# Edits to a minibinder against an Rrf2 family regulator

The target was an Rrf2 family transcriptional regulator from Pseudomonadota.

Target sequence: MRVTKFTDYALRVLIYLACKPSGELTTISQLAEAYSISVHHVRVVVHKLGQAGYISSTPGKGGGVELALKPDEILIGEVIRSTEKDFFIVECFNPQGKCTIVKACRLKHILGDALNAFIDTLDQYTLADITDNRHEIVQQIKVA

Starting binder sequence: SREEAARHLNFYEYFMTETWFRQYLTLKKKGKATEARKARIVELAGPYGAMVKEFIEIDEAEDQ

Structure prediction before any mutation:
Amino acid sequence: MRVTKFTDYALRVLIYLACKPSGELTTISQLAEAYSISVHHVRVVVHKLGQAGYISSTPGKGGGVELALKPDEILIGEVIRSTEKDFFIVECFNPQGKCTIVKACRLKHILGDALNAFIDTLDQYTLADITDNRHEIVQQIKVA
Amino acid sequence: SREEAARHLNFYEYFMTETWFRQYLTLKKKGKATEARKARIVELAGPYGAMVKEFIEIDEAEDQ
């Protein structure tokens, strides 16, 4: 099992914004530069995070993005659920799957339990929990 | 019951409903399941939101 690049980038954007001083806006270009990610990918990720209510955008000159929620209100497990398109970790999770034993398959239920345990663990942590060391994070990323 | 409410769901529909409902249970255990947070969960659940809402309502009725 692997989280997608999209989700990885979404988490990086949220981490960056949580490390910024309150009231500072961040541009798409700053996010792209900080992580060496294309402006296109950052723009798509920022759009999704805005739709989900995690960030707000101020358009125009001097605009940018900022967190729309406090870091301690953002569960890591919620972000994962919101940014992953699906959880088709095996073919039999997909209703369109063609596994011939799907009705008798105990494995899909076991994998479902394992995936729930993975997400439940992430629900125990907030964005604040993973950015309480922001002094170290700021030293390692390009915060202009 | 949640089982009765969910008997028309296929495996994946139930799994997706359950995973969002588990987030509500985590918040409830922490005393953070406000009306605003429950509404946010239902909205974020997208196509599964109606069933998640029903699961939450059943759970809250059982607490009375």

All structures and binding effects described here were predicted by computation, and none was measured.

Trial 1. The first edit, in the binder's second helix, was glutamine 23 to methionine. The glutamine lay against the target's Leu75, Glu78, Arg81 and Asp123 and hydrogen-bonded to Asp123. The edit was predicted to be advantageous, and the variant became the working design. Methionine gave up Asp123 but kept the other contacts, while the binder's Thr19 settled against the target's Arg81 and Ile119. A flexible nonpolar chain probably suited the leucine and the aliphatic stems of the charged residues.

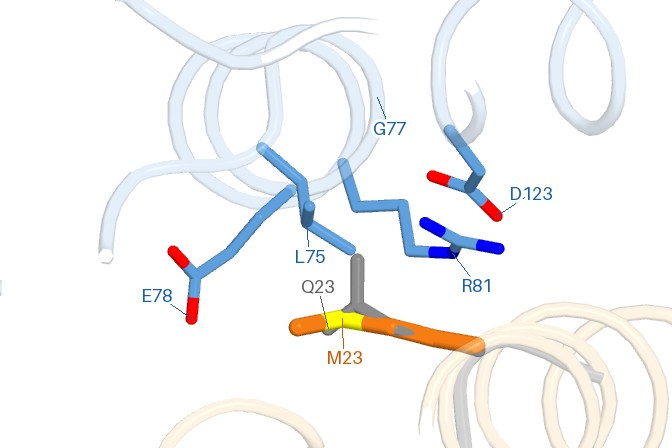
Glutamine 23 to methionine beside Leu75, Glu78, Arg81 and Asp123, with the old side chain gray, the new one orange and target residues blue. These views use one predicted model apiece and draw its polar contacts as dashes; the description keeps to bonds found in a majority of the models.

Trial 2. In the third helix, arginine 40 was changed to tyrosine. The arginine made a salt bridge with the target's Glu78 and a hydrogen bond to the backbone of Ala52. The substitution was predicted to be damaging. Tyrosine kept the hydrogen bond but could not form the bridge, and the binder's Leu44 also left Glu78. The binder's Arg37 paired with that glutamate instead, apparently without making up the loss.

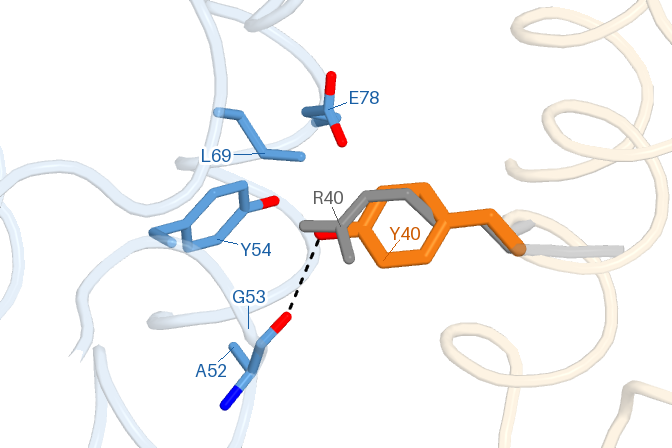
Arginine 40 to tyrosine, with the target's Ala52, Tyr54 and Glu78.

Trial 3. Phenylalanine 15, in the second helix, went to isoleucine. Its ring touched the target's Phe87, Phe93, Gly112, Leu115 and Asn116. This was predicted to be damaging. Isoleucine merely grazed Gly112 and Leu115, and the binder's Tyr12 lost its packing against Phe87. The shorter, branched chain seemed unable to fill the space over the glycine.

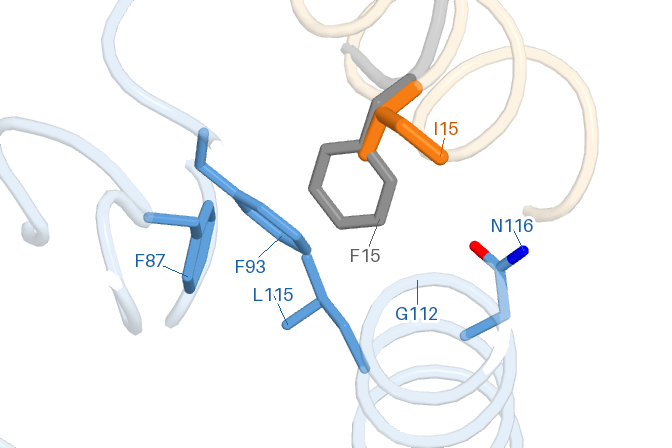
Phenylalanine 15 to isoleucine among the target's Phe87, Phe93, Gly112, Leu115 and Asn116.

Trial 4. Two second-helix edits came together, threonine 19 to aspartate and tryptophan 20 to glutamate. Both original residues leaned on the target's Arg81; the threonine also bonded to it through the backbone, touched Ile119 and hydrogen-bonded to Asn116. The pair was predicted to be severely damaging, and the binder could no longer be placed reliably. Burying new carboxylates near the target's acidic residues may have been costly, though neither edit could be blamed individually.

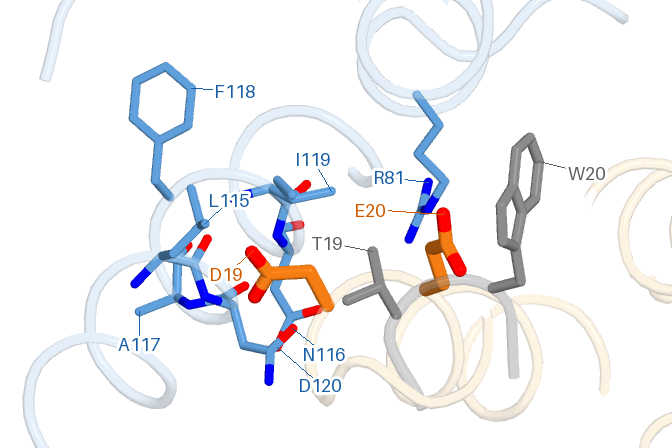
Threonine 19 to aspartate and tryptophan 20 to glutamate, overlaid on the earlier design's pose near the target's Arg81, Asn116 and Ile119.

Trial 5. Tyrosine 12, early in the second helix, became phenylalanine. The tyrosine nestled among the target's Phe87, Phe88, Phe93 and Pro95 and hydrogen-bonded to the Phe87 backbone. Removing its hydroxyl was predicted to be damaging. The ring retained only Phe93 and Pro95, suggesting that the hydroxyl had anchored it to the target's loop. The binder's Thr19 also traded its side-chain contacts for a hydrogen bond to Arg81.

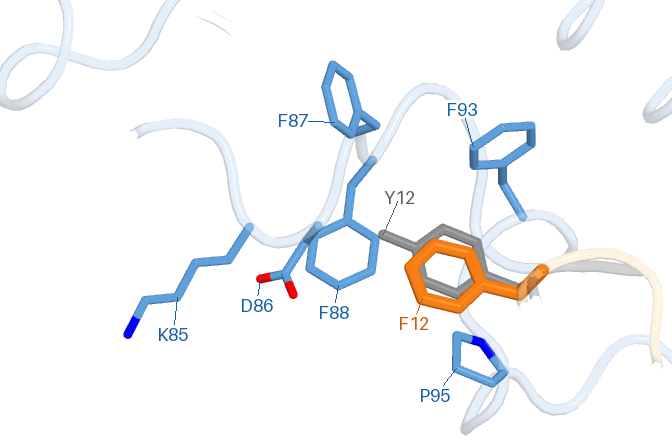
Tyrosine 12 to phenylalanine, with the target's Phe87, Phe88, Phe93 and Pro95.

Trial 6. The next edit was tyrosine 12 to aspartate, at the same position in the target's aromatic cluster. It too was predicted to be damaging. Aspartate reached only Phe88, and farther along the helix the binder lost the Thr19 bond to Asn116 and the Thr26 contact with Asp123. Taken with trial 5, this implied a need for both ring and hydroxyl.

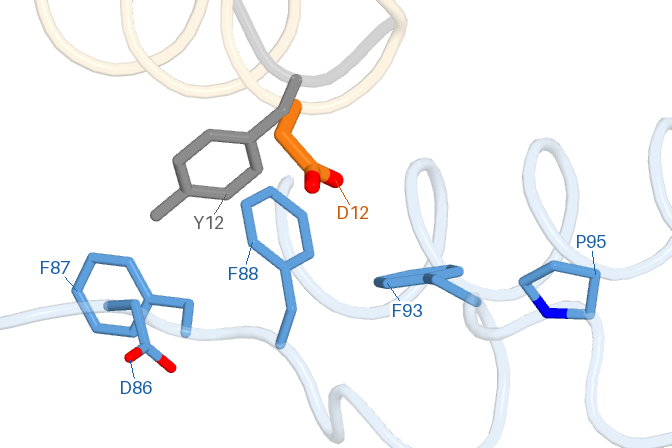
Tyrosine 12 to aspartate beside the target's Phe87, Phe88, Phe93 and Pro95.

Trial 7. Phenylalanine 15 to tyrosine was combined with threonine 26 to methionine, later in the same helix. The phenylalanine spanned the target's surface from Phe87 and Phe93 to Asn116, and the threonine touched Asp123. Together they were predicted to be damaging. Met26 stayed on Asp123, while Tyr15 hydrogen-bonded to Asn116 but left both target phenylalanines. The hydroxyl may have drawn the ring away from them, although the edits were not tested separately.

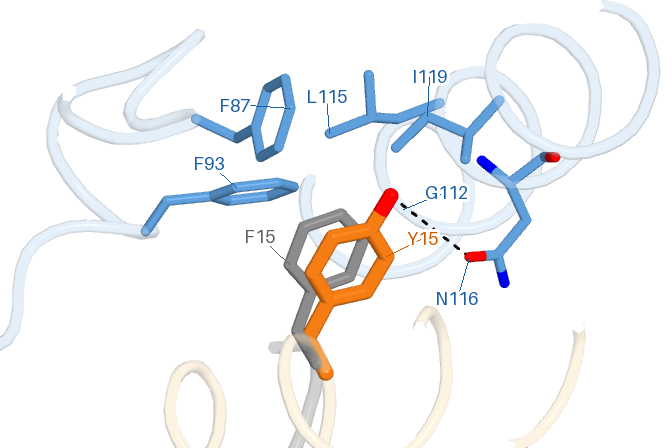
Phenylalanine 15 to tyrosine, with the target's Phe87, Phe93, Gly112, Leu115 and Asn116.

Trial 8. Methionine 23, which rested on the target's Leu75, Glu78 and Arg81, was changed to asparagine. The prediction was that this would be damaging. Asparagine gained a hydrogen bond to Glu78 but fell short of Leu75. As in trial 1, nonpolar coverage here appeared to be worth more than an amide's hydrogen bond.

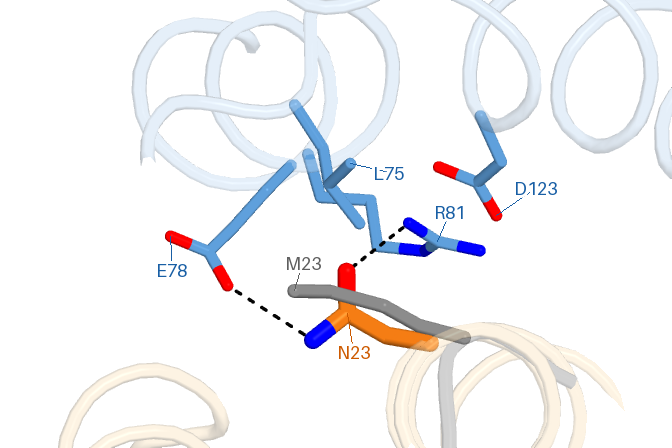
Methionine 23 to asparagine near the target's Leu75, Glu78 and Arg81.

Trial 9. Phenylalanine 11, a second-helix residue lying against the target's Phe93, Lys108 and His109, went to tyrosine. The added hydroxyl was predicted to be damaging. Tyrosine touched the same residues and nothing shifted elsewhere, so the contacts offered no explanation.

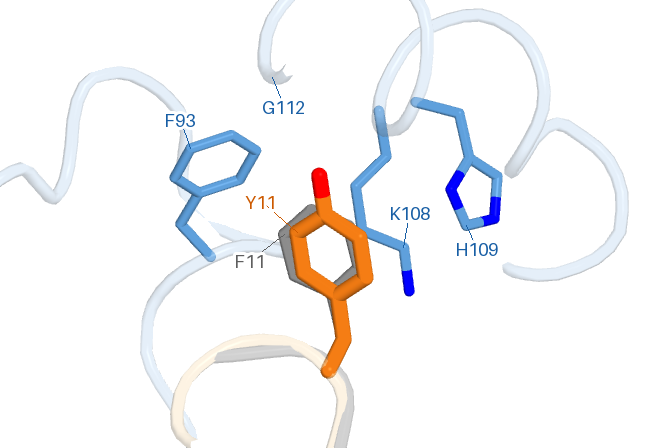
Phenylalanine 11 to tyrosine against the target's Phe93, Lys108 and His109.

Trial 10. Glutamate 18 to proline and arginine 22 to lysine were made together in the second helix. The glutamate brushed the target's Asn116, while the arginine lay across Asn116 and formed a salt bridge with Asp120. This combination was predicted to be highly damaging, and no dependable binding arrangement emerged. Proline lacks the amide hydrogen that a helix needs and was the likelier cause, but lysine's shorter reach could have contributed.

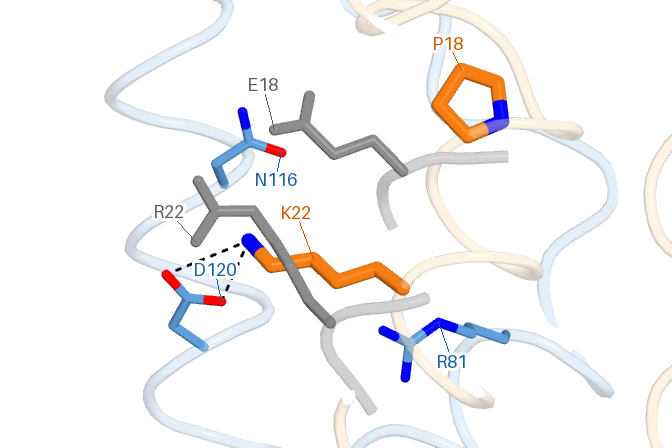
Arginine 22 to lysine and glutamate 18 to proline, with the target's Arg81, Asn116 and Asp120.

Trial 11. The third helix received arginine 37 to leucine and arginine 40 to lysine. Arg37 hydrogen-bonded to the backbone of the target's Glu73, and Arg40 to that of Ala52 while pairing with Glu78. The edits were predicted to be strongly damaging. Lysine preserved the salt bridge, but both backbone bonds vanished, leucine found no lasting partner, and the binder's Leu44 left Ala52. Charge alone seemed insufficient to hold this helix, though each edit's share was unknown.

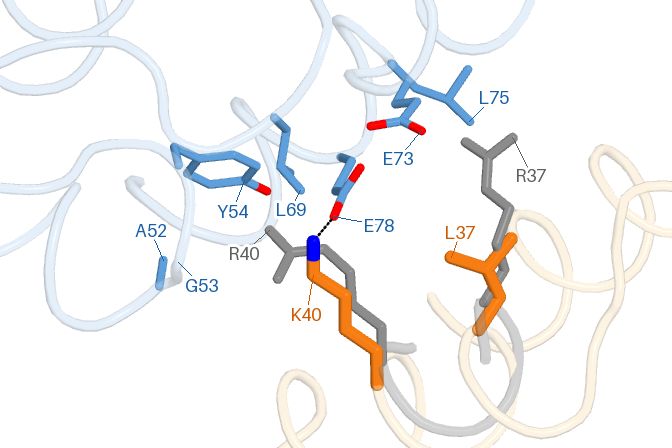
Arginine 40 to lysine and arginine 37 to leucine beside the target's Ala52, Glu73 and Glu78.

Trial 12. Arginine 22, the partner of the target's Asn116 and Asp120, was changed to glycine. Losing the side chain was predicted to be damaging. Glycine made only faint contact with Arg81 and Asp123. The missing salt bridge probably mattered, and glycine may also have loosened the helix.

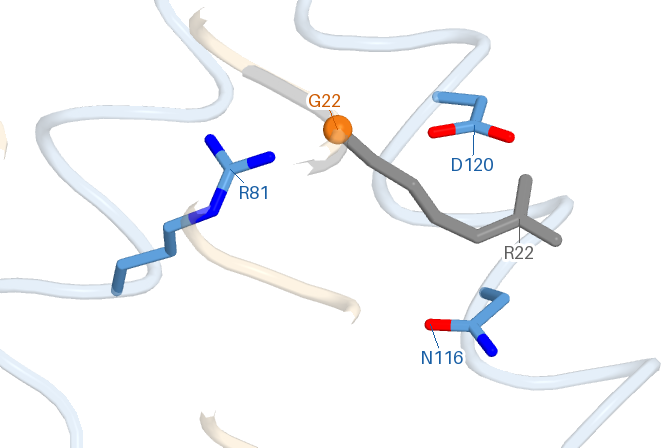
Arginine 22 to glycine, with the target's Arg81, Asn116 and Asp120.

Trial 13. Phenylalanine 11 to tryptophan changed the ring facing the target's Phe93, Lys108 and His109. It was predicted to be tolerated, with essentially no change, and was not carried forward. The indole kept those contacts, reached Gly112 and hydrogen-bonded to His109. These gains may have been offset as the binder's Tyr12 and Phe15 lost packing on Phe87 and its Thr19 left Ile119.

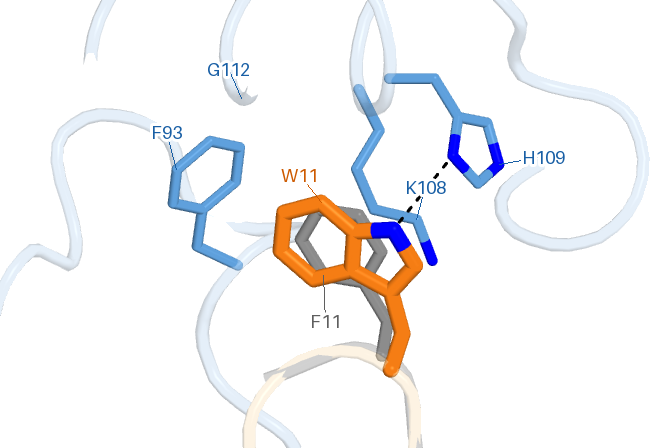
Phenylalanine 11 to tryptophan near the target's Phe93, Lys108, His109 and Gly112.

Trial 14. Tryptophan 20, which lay against the target's Arg81, became leucine. This single edit was predicted to be severely damaging. Leucine still touched Arg81, and the contacts of the binder's Glu18, Thr19 and Met23 were rearranged, which hardly accounted for so large an effect. An indole can stack on a guanidinium group in a way that leucine cannot, a loss that would also fit trial 4.

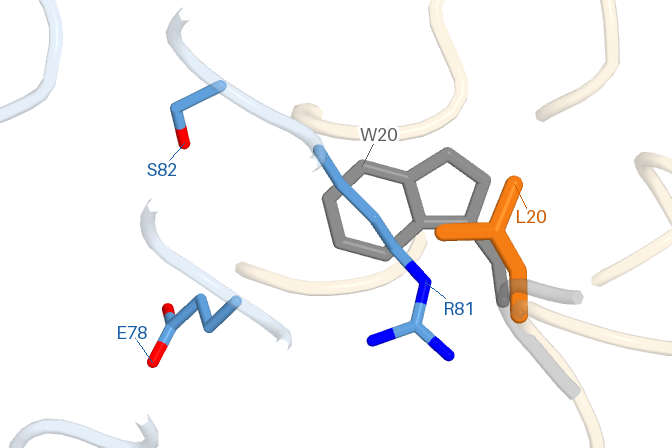
Tryptophan 20 to leucine, with the target's Glu78, Arg81 and Ser82.

Trial 15. Arginine 22 to methionine was paired with arginine 40 to glutamate. These arginines formed salt bridges with the target's Asp120 and Glu78, respectively. The result was predicted to be highly damaging, leaving the binder's position uncertain. Neither replacement could supply its bridge, and Glu40 would probably have repelled Glu78, but the two effects could not be separated.

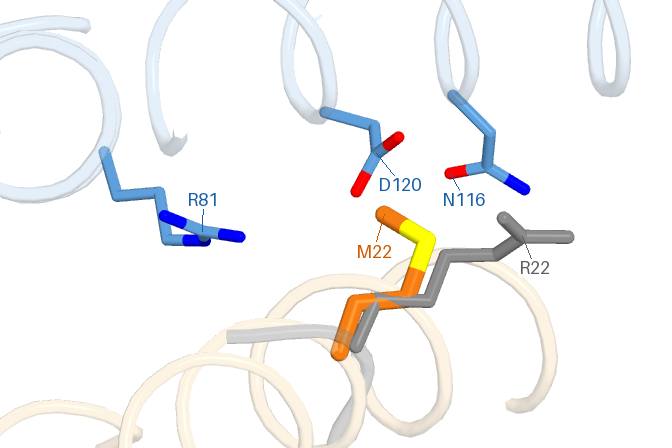
Arginine 22 to methionine beside the target's Arg81, Asn116 and Asp120.

Trial 16. Threonine 19 to serine came with threonine 26 to tyrosine. Thr19 engaged the target's Arg81, Asn116 and Ile119, and Thr26 touched Asp123. The pair was predicted to be advantageous, and both edits entered the working design. Serine kept the backbone bond to Arg81 and added another hydrogen bond there, releasing Asn116 and Ile119, while tyrosine extended to Gln124. The binder's Met23 reached Asp123 and its Arg37 paired with Glu78, although its Phe15 left Phe87. A smaller residue and a broader ring may have seated the helix better, but neither earned the credit alone.

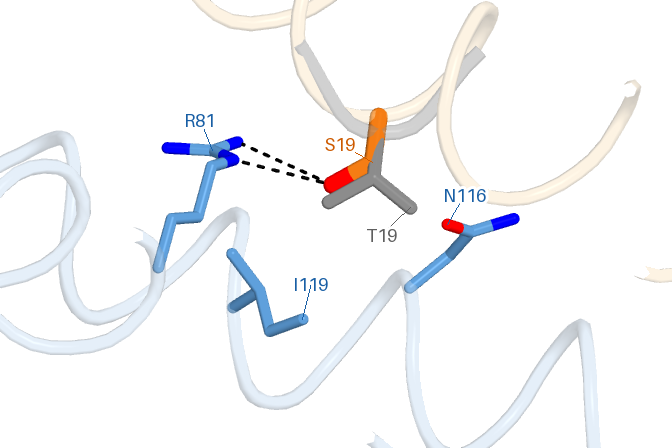
Threonine 19 to serine, with the target's Arg81, Asn116 and Ile119.

Trial 17. Phenylalanine 11 to isoleucine was made alongside arginine 22 to leucine. The phenylalanine touched the target's Phe93, Lys108 and His109, and the arginine engaged Asn116 and Asp120. The two were predicted to be strongly damaging. Isoleucine lost Phe93, leucine only skimmed Asp120, and the binder's Tyr12 slipped off Pro95. Weakened aromatic packing and the absent salt bridge could both have contributed.

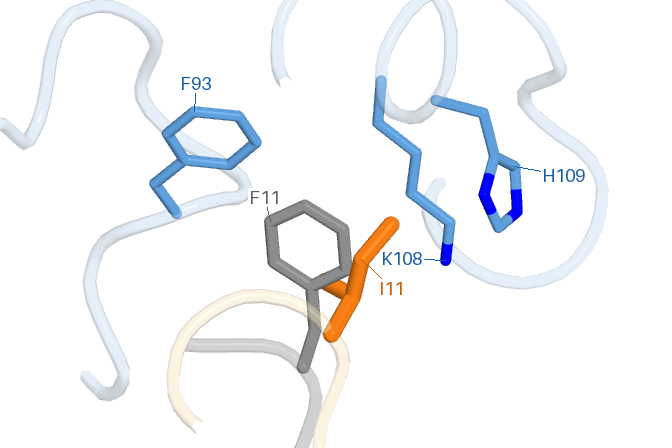
Phenylalanine 11 to isoleucine near the target's Phe93, Lys108 and His109.

The best design overall came from trial 16 and carried glutamine 23 to methionine, threonine 19 to serine and threonine 26 to tyrosine. It was predicted to bind far better than the starting binder, with a confidently modelled interface.

Final binder sequence: SREEAARHLNFYEYFMTESWFRMYLYLKKKGKATEARKARIVELAGPYGAMVKEFIEIDEAEDQ

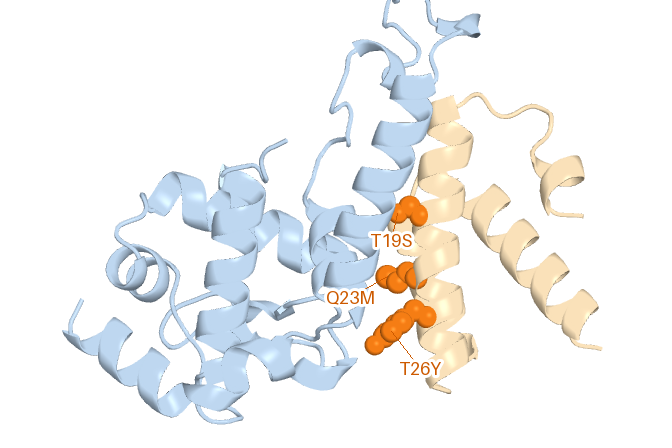
The whole final complex, with the target pale blue, the binder pale orange and the side chains that differ from the start shown as orange spheres.

Against this target, the predictions favored aromatic residues early in the binder's second helix: phenylalanine or tryptophan at 11 beside the target's Phe93 and His109, tyrosine at 12 bonded to the Phe87 backbone, and phenylalanine at 15 over Gly112 and Leu115. Farther along, they favored tryptophan at 20 against the target's Arg81, a long nonpolar methionine at 23 reaching Leu75, and serine at 19 together with tyrosine at 26. Arginines were preferred at binder positions 22 and 40, facing the target's Asp120 and Glu78, and probably at 37, which was only edited in combination.

The predictions disfavored swapping the rings at 12, 15 or 20 for smaller side chains, adding a hydroxyl at 11, removing the one at 12, placing an amide at 23 and giving up either salt bridge at 22 or 40. On evidence from paired edits alone, they also argued against proline at 18 and acidic residues at 19, 20 and 40.